The target was a carrier domain-containing protein from Actinomycetes.

Target sequence: MPDTQPTPLDLEDLRRTIAEVFCVDPGEVTDETRFVEDLGGDSLLALEVIVALEKKYTVRFAESDVRALTTLPRTYDVLADKLGAHG

Starting nanobody, numbered sequentially along the chain: EVQLLESGGGLVQPGGSLRLSCAASGRTSSISIMAWFRQAPGKERELVSEISPFRKTKYADSVKGRFTISRDNSKNTLYLQMNSLKPEDTAVYYCNAKTVVVGGLLEYWGQGTLVTVSS

Backbone model:
Amino acid sequence: MPDTQPTPLDLEDLRRTIAEVFCVDPGEVTDETRFVEDLGGDSLLALEVIVALEKKYTVRFAESDVRALTTLPRTYDVLADKLGAHG
Amino acid sequence: EVQLLESGGGLVQPGGSLRLSCAASGRTSSISIMAWFRQAPGKERELVSEISPFRKTKYADSVKGRFTISRDNSKNTLYLQMNSLKPEDTAVYYCNAKTVVVGGLLEYWGQGTLVTVSS
């Protein structure tokens, strides 16, 4: 099996991954959607998001990072920082 | 892969305005930061402005208050509104896009569009 290219931080892939954890359509995960308040998330679903993202993007979240995993844009920014996309 | 195509450059008098556009194509949902850079004759390329996917912006001090960066994510287009243009703004302006990947950063450049500010 050929190896795939490095996984890009693709906003639509991220949206889809989060939507799968919450069992909702990707269209329900908007820029303004709050995972707990709007999707009915709890601490188990929050942990599932963390595990899914750590596995997909080969990262580890610190406790301070986890507090920011509340919306799609904030989650994107944490991942971008972890993956070293800054100058 | 991402391709970038700039447009909107030209000749303008001091105090005038121009709007630059940069159309992105390819895997555009993977684009993180987009930016405008410029390079004047005999000078190093410099950052003019950048914008995150969620519209957080940064500007070079020399252009603050005169230039406005924006992006339309639905059209995958980056804009630079340039007002109160000065001769020192004369440069080739380049569109830039960054894609974050596991293990690194990929960078894409357009071919540039010339802006000349001259009386």
């Amino acid at each position: 099996m050929p190896d795939t290219q490095p996984t890009p931080l693709d906003l639509e892939d991220l949206r889809r991954t989060i939507a799968e954890v919450f069992c909702v359509d990707p269209g329900e995960v908007t820029d303004e959607t709050r995972f707990v308040e709007d999707l009915g998330g709890d601490s188990l679903l929050a942990l599932e998001v963390i595990v899914a993202l750590e596995k997909k993007y080969t990262v580890r979240f610190a406790e301070s990072d986890v507090r920011a995993l509340t919306t799609l844009p904030r989650t994107y920014d944490v991942l971008a920082d972890k993956l070293g996309a800054h100058g | 892969e991402v391709q970038l195509l700039e447009s909107g450059g030209g000749l303008v008098q001091p105090g005038g305005s121009l709007r630059l556009s940069c159309a992105a194509s390819g895997r555009t949902s993977s684009i993180s930061i987009m930016a405008w850079f410029r390079q004047a004759p005999g000078k190093e390329r410099e950052l003019v402005s950048e914008i995150s996917p969620f519209r957080k912006t940064k500007y070079a001090d020399s252009v603050k208050g005169r230039f406005t960066i924006s992006r339309d994510n639905s059209k995958n287009t980056l804009y630079l509104q340039m007002n109160s243009l000065k001769p020192e703004d004369t440069a080739v302006y380049y569109c830039n896009a960054k894609t974050v990947v596991v293990g690194g950063l990929l960078e894409y450049w357009g071919q540039g569009t010339l802006v000349t500010v001259s009386s």

Every structure described here, and every gain, loss or lack of effect, was computed rather than measured.

Round 1 tried Ser32→Gln in the nanobody's CDR1 loop, where the serine hydrogen-bonded to the target's Tyr76. The variant was predicted to bind worse, so the starting design was retained. No reliable pose emerged, but glutamine may have been too long to place its polar group against that tyrosine.

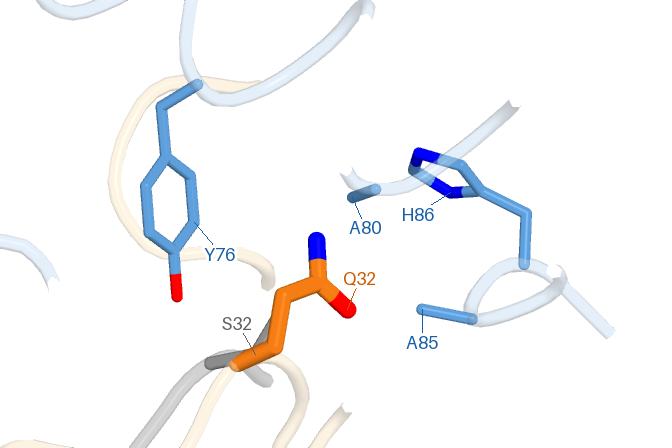
Ser32→Gln near target Tyr76 and Ala80, with the old side chain in gray, the new one in orange and target residues in blue. Each close-up shows one of several predicted models, with close polar atoms joined by dashes; the description keeps to bonds found in a majority of the models.

Round 2 made Phe54→Asn + Leu105→Val. Phe54, in CDR2, rested against the target's Leu11, Asp31, Pro73 and Tyr76, while Leu105, in CDR3, had no lasting contact. The pair underperformed in silico and was dropped. The complex could not be modelled with confidence. Taking an aromatic ring from a largely nonpolar patch was a plausible cause, though neither change was tested alone.

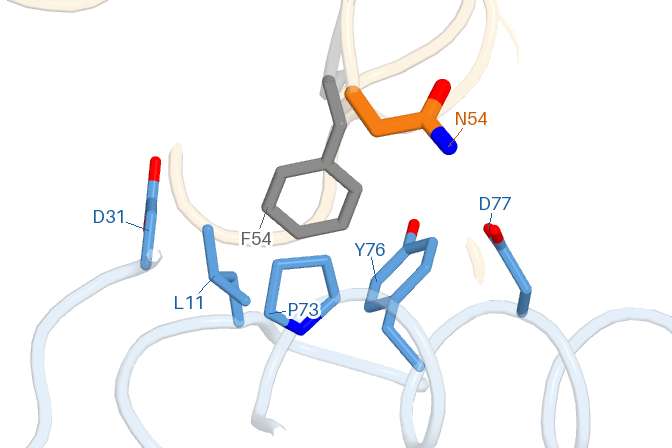
Phe54→Asn laid onto the earlier pose, among target Leu11, Asp31, Pro73 and Tyr76.

Round 3 combined Ser30→Ala + Pro53→Val + Glu107→Asp. Ser30 lay against the target's Asp10 and Pro53 against its Tyr76, while Glu107 made no steady contact. The result was expected to be a stronger binder and became the best design so far. Ala30 touched target Pro8 as well as Asp10, and Val53 stayed on the tyrosine, although the binder's Val102 lost its hold on target Thr7 and Tyr57. Better nonpolar packing may have helped, but no single change could be credited.

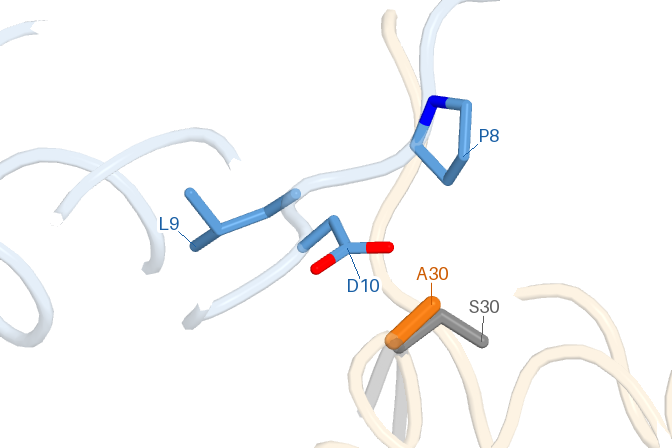
Ser30→Ala beside target Pro8, Leu9 and Asp10.

Round 4 tested Leu105→Lys, replacing a leucine with no regular partner on the target. Predicted binding was about the same, and the change was not kept. The lysine only grazed target Gly87, probably too lightly to matter. The binder's Val102 recovered its backbone hydrogen bond and packing with target Thr7, without evident benefit.

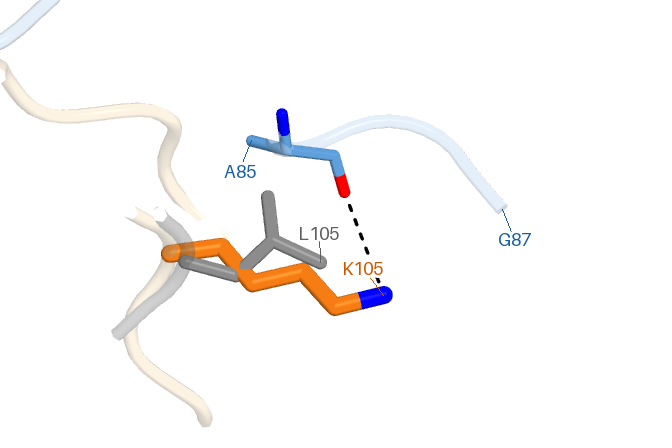
Leu105→Lys near target Ala85 and Gly87.

Round 5 made Thr99→Val + Val100→Pro in CDR3. Thr99 had no steady contact, whereas Val100 formed a backbone hydrogen bond with target Leu9 and packed against Leu9, Ala80 and Leu83. This variant outperformed the best design so far in silico and replaced it. Pro100 kept all of those contacts except Ala80, and Val99 brushed target Pro8. The binder's Val101 and Val102 both settled against target Thr7, with Val102 restoring its backbone bond. Together, the changes may have shaped the loop to follow the target's chain.

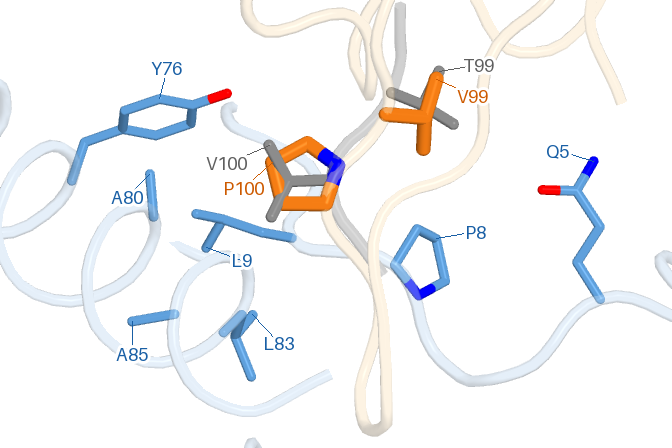
Thr99→Val + Val100→Pro with target Pro8, Leu9, Ala80 and Leu83.

Round 6 tried Ile31→Gln, at a CDR1 residue in only faint contact with target Tyr76. The variant was predicted to bind far worse and was discarded. It yielded no dependable pose. So light a contact did not explain the loss; the isoleucine may instead have supported the loop's shape.

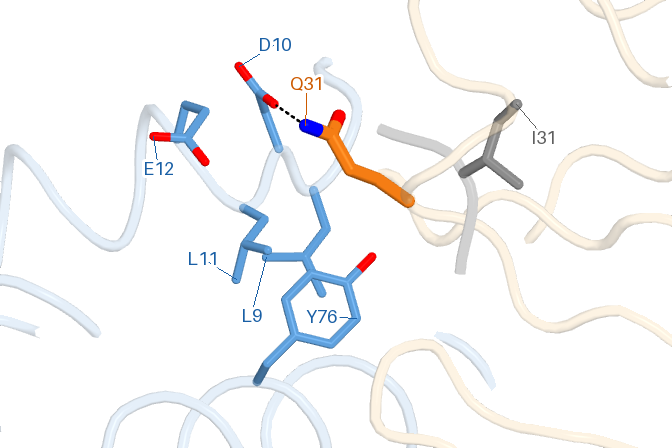
Ile31→Gln near target Leu9, Leu11 and Tyr76.

Round 7 introduced Arg27→Ile + Pro100→Met + Gly103→Ser. Arg27 formed salt bridges with target Asp10 and Asp13 and leaned on Pro8. Pro100 engaged target Leu9 and Leu83, and Gly103 had no stable partner. Expected to be a much weaker binder, the variant was set aside. Its placement was uncertain, and the loss of a positive charge facing the aspartates was one likely contributor.

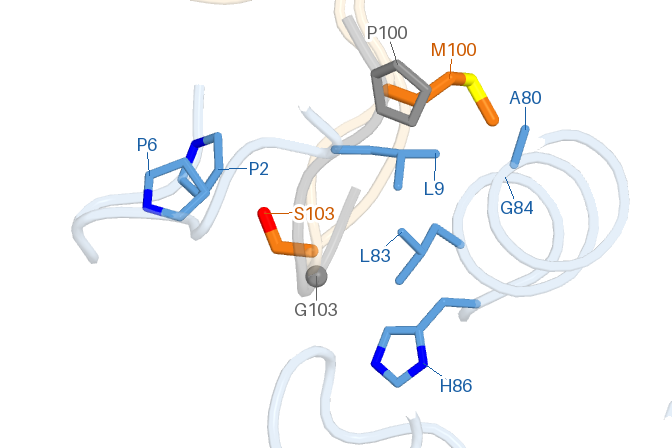
Pro100→Met + Gly103→Ser with target Pro6, Leu9, Ala80 and Leu83.

Round 8 paired Gly103→Ala + Tyr108→Lys, at CDR3 positions that did not steadily touch the target. The pair underperformed badly in silico and was not kept. No trustworthy pose was found, and direct contacts offered no explanation.

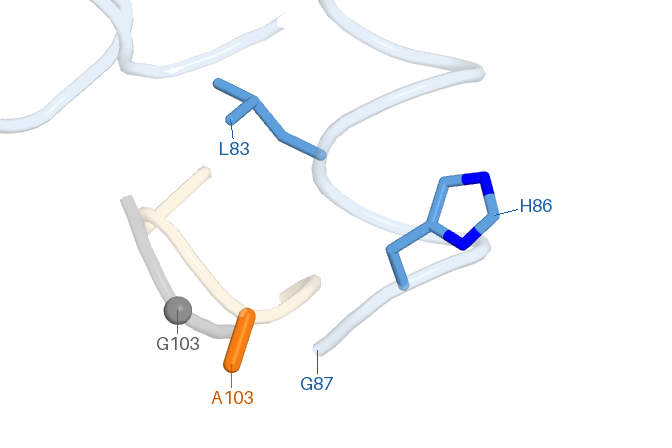
Gly103→Ala laid onto the earlier pose, near target Leu83, His86 and Gly87.

Round 9 tested Ser29→Gly + Leu106→Arg. Ser29 hydrogen-bonded to the target's Asp10, paired backbone to backbone with its Leu11 and touched its Glu12. Leu106 had no lasting contact. The variant was predicted to bind much worse and was dropped. It could not be placed reliably. Glycine would have removed the serine's hydroxyl and loosened the loop, though the arginine could also have contributed.

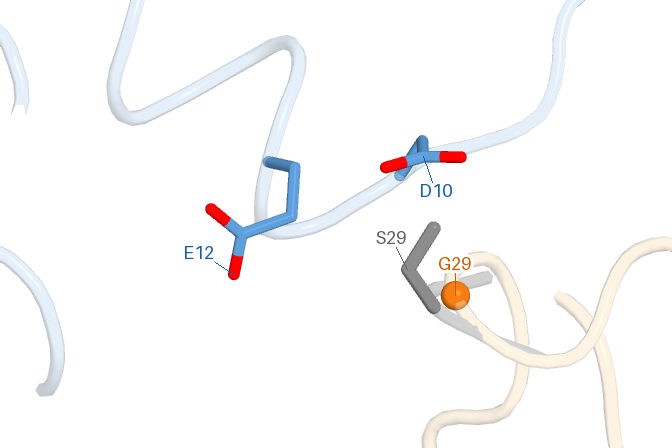
Ser29→Gly laid onto the earlier pose, beside target Asp10 and Glu12.

Round 10 made Pro100→Leu, where the proline bonded to the backbone of target Leu9 and packed against Leu9 and Leu83. The leucine version was predicted to bind better and became the best design so far. Leu100 kept the backbone bond and lay against target Leu9 and Ala80. Elsewhere, the binder's Ala30 and Ser32 lost their packing on target Pro8 and Tyr76, respectively. The larger aliphatic side chain probably filled the nonpolar patch well enough to outweigh those losses.

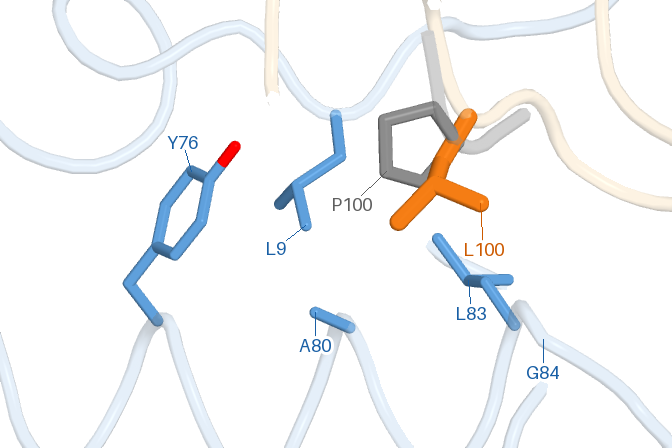
Pro100→Leu among target Leu9, Ala80 and Leu83.

Round 11 returned to starting residues with Ala30→Ser + Val99→Thr + Leu100→Val. Ala30 touched target Asp10, Val99 skimmed target Pro8, and Leu100 sat on target Leu9 and Ala80. In silico the reversion underperformed by a wide margin, and it was rejected. Thr99 had no steady contact and Val102 stopped packing on target Thr7, yet Ser30, Ser32 and Val100 picked up the target's Pro8, Tyr76 and Leu83, respectively. How well the side chains fitted apparently mattered more than how widely they touched.

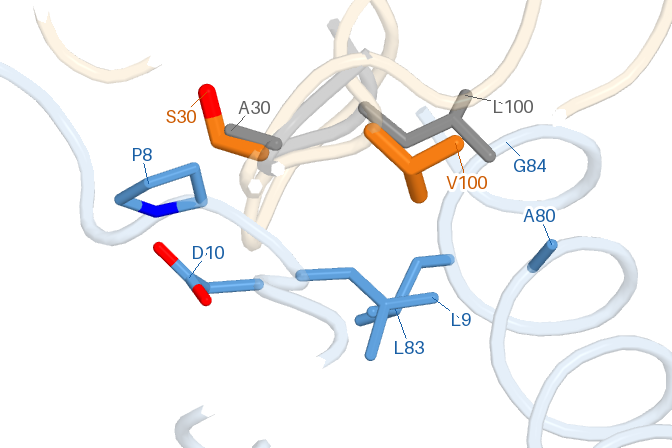
Ala30→Ser + Leu100→Val with target Pro8, Leu9, Asp10, Ala80 and Leu83.

Round 12 tried Val102→His. The valine shared a backbone hydrogen bond with target Thr7 and nestled against Thr7 and Tyr57. This design was expected to be a weaker binder, so valine stayed. His102 instead packed on target Thr58 and hydrogen-bonded to its backbone, which seemed a poor trade for the original pairing.

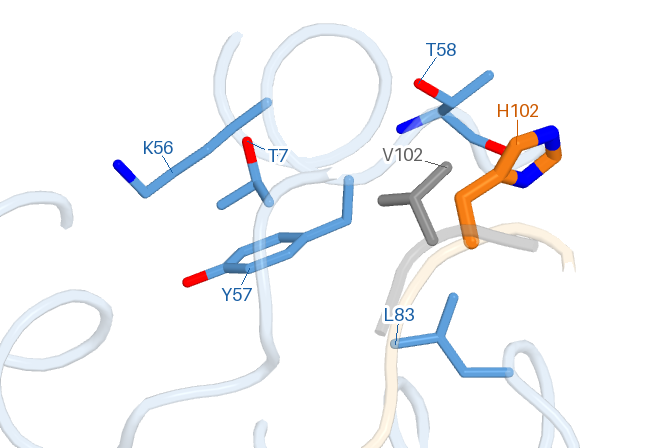
Val102→His near target Thr7, Tyr57 and Thr58.

Round 13 made Val53→Ile, at a residue resting on target Tyr76. Predicted binding was essentially unchanged, and valine was retained. Isoleucine kept the tyrosine contact and also reached target Leu11, suggesting that the site had room for an extra carbon but little use for it.

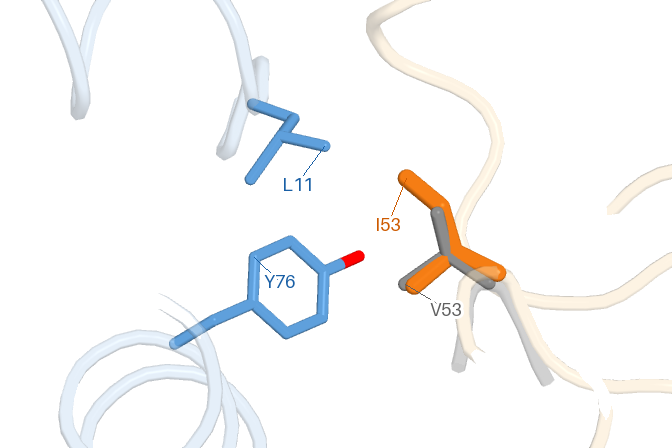
Val53→Ile beside target Leu11 and Tyr76.

Round 14 combined Arg27→Leu + Val101→Tyr. Arg27 made its salt bridges to target Asp10 and Asp13, and Val101 lay along target Pro6, Thr7 and Pro8. The combination was predicted to bind far worse and was discarded. Leu27 touched only target Pro8, while Tyr101 kept the prolines but lost Thr7. The missing salt bridges were a likely cause, although the bulky tyrosine may have added to the cost.

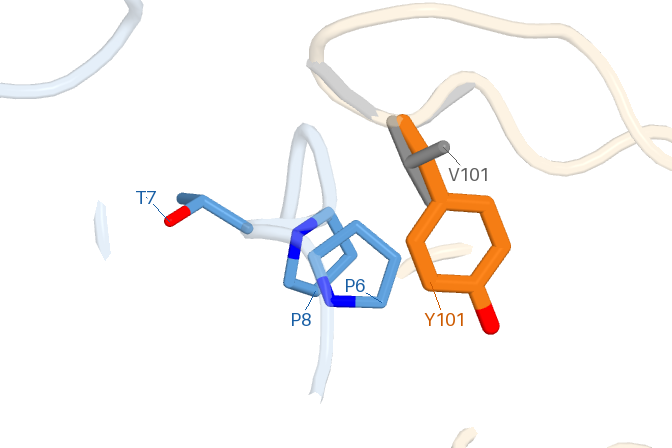
Val101→Tyr along target Pro6, Thr7 and Pro8.

Round 15 tested Arg27→Asn + Leu100→Met + Val102→Lys. On the target, Arg27 held Asp10 and Asp13, Leu100 covered Leu9 and Ala80, and Val102 met Thr7 and Tyr57. The variant strongly underperformed in silico and was not adopted. Met100 preserved the leucine's contacts, but Asn27 scarcely reached target Asp10, Lys102 shifted to target Thr58 and Leu83, and Val101 left target Thr7. Losing both the charge pairing and the grip on that threonine probably did the damage.

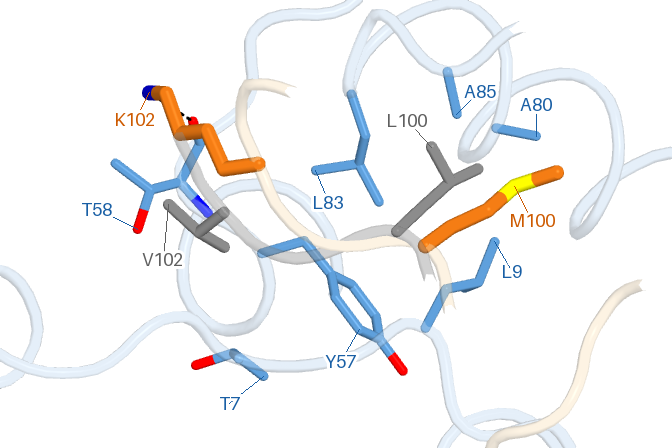
Leu100→Met + Val102→Lys with target Thr7, Leu9, Thr58, Ala80 and Leu83.

Round 16 introduced Ser32→Phe + Val102→Trp. Ser32 by then only brushed target Tyr76, while Val102 still engaged target Thr7 and Tyr57. The design was expected to be a far weaker binder, and both changes were dropped. No convincing pose emerged; either ring may have been too large for its site.

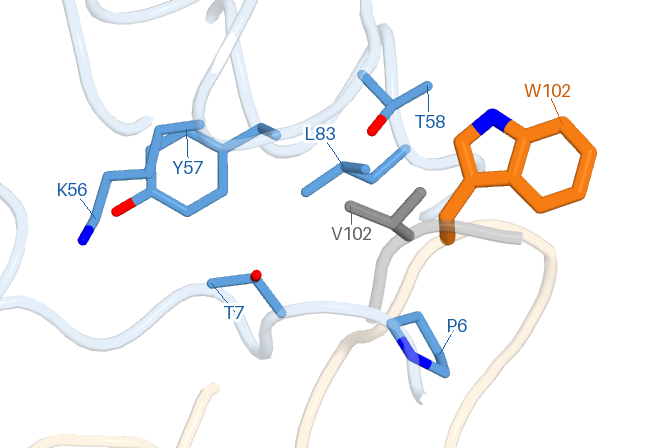
Val102→Trp near target Thr7, Tyr57, Thr58 and Leu83.

Round 17 paired Ser32→Asn + Leu105→Lys, replacing the serine that grazed target Tyr76 and a leucine without steady contact. This variant was predicted to bind better and became the best design so far. Asn32 hydrogen-bonded to the tyrosine, Lys105 lay against target Gly84, and Leu100 extended its packing to target Leu83. The lysine alone had been neutral in round 4, which pointed to the asparagine or the combination, although that test used an earlier design. Asparagine may have had a more suitable reach than the longer glutamine of round 1.

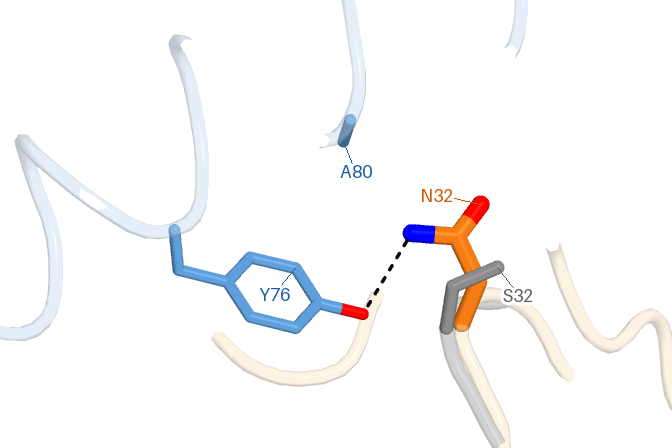
Ser32→Asn beside target Tyr76 and Ala80.

Round 18 tried Val101→Thr, where the valine ran along target Pro6, Thr7 and Pro8. The variant performed about equally in silico and was not carried forward. Thr101 kept the prolines but lost Thr7, and the binder's Leu100 slipped off target Leu83. Threonine's similar branched shape probably made it an adequate substitute.

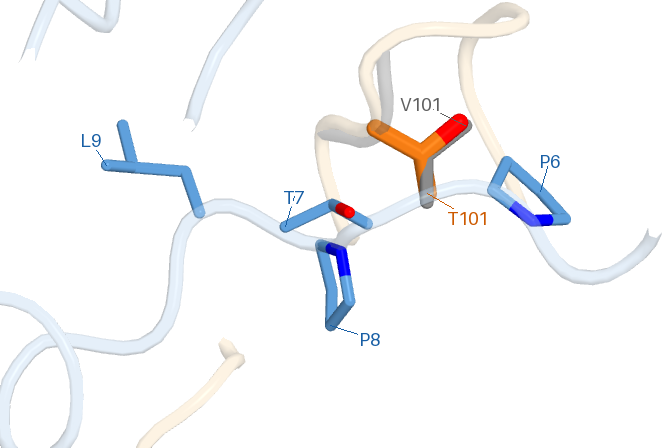
Val101→Thr along target Pro6, Thr7, Pro8 and Leu9.

Round 19 made Ser29→Leu + Ala30→Val. Ser29 hydrogen-bonded to target Asp10 and Leu11, and Ala30 sat against the same aspartate. The pair was predicted to bind much worse and was rejected. The pose was unreliable, but the lost hydroxyl and added bulk could both have disturbed the close approach of CDR1.

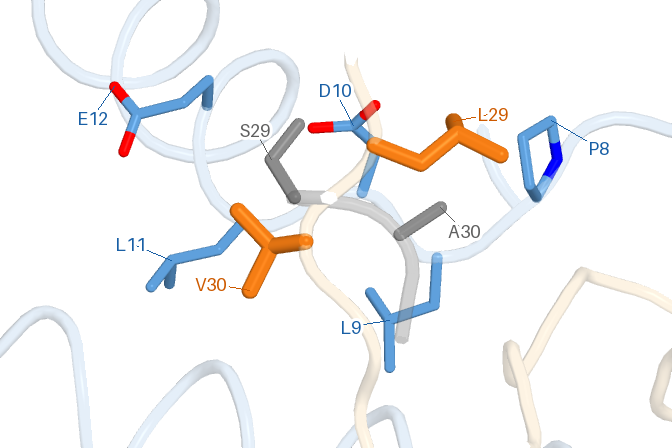
Ser29→Leu + Ala30→Val laid onto the earlier pose, near target Pro8, Asp10, Leu11 and Glu12.

The best design overall came from round 17 and carried Ser30→Ala + Ser32→Asn + Pro53→Val + Thr99→Val + Val100→Leu + Leu105→Lys + Glu107→Asp. It was expected to be a far stronger binder than the starting nanobody, and its interface was modelled with confidence.

Final sequence: EVQLLESGGGLVQPGGSLRLSCAASGRTSAINIMAWFRQAPGKERELVSEISVFRKTKYADSVKGRFTISRDNSKNTLYLQMNSLKPEDTAVYYCNAKVLVVGGKLDYWGQGTLVTVSS

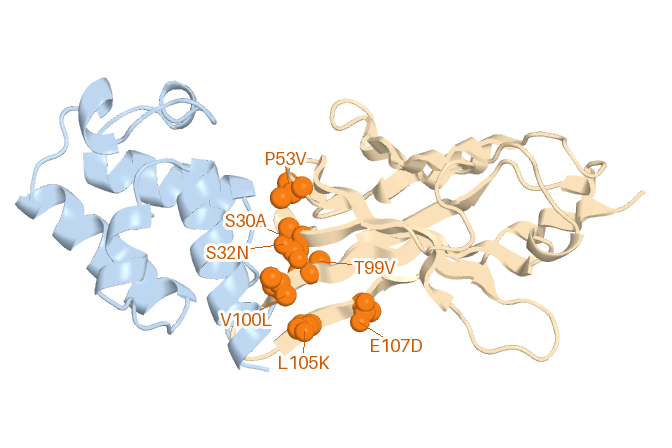
The whole final complex, with the target in pale blue, the binder in pale orange and the side chains that differ from the start as orange spheres.

The predictions favored a binder that followed the target's chain from Pro6 to Asp13, with backbone hydrogen bonds from binder positions 102, 100 and 29 to target Thr7, Leu9 and Leu11, respectively. In CDR1, they favored a positive Arg27 facing target Asp10 and Asp13, a small hydrogen-bonding Ser29 and a small residue at 30, although these positions were only ever changed alongside others. Around target Tyr76, the preferred binder offered a short polar Asn32, a branched valine or isoleucine at 53 and an aromatic Phe54. In CDR3, leucine at 100 best suited the nonpolar patch of target Leu9, Ala80 and Leu83, followed by compact branched residues: valine or threonine at 101 and valine at 102.

The predictions disfavored glutamine at binder positions 31 and 32, larger side chains at 102, and designs that gave up Arg27, Ser29 or Phe54. They also argued for care with binder residues that hardly met the target, since replacing Ile31 alone, or Gly103 and Tyr108 together, brought large losses in predicted binding.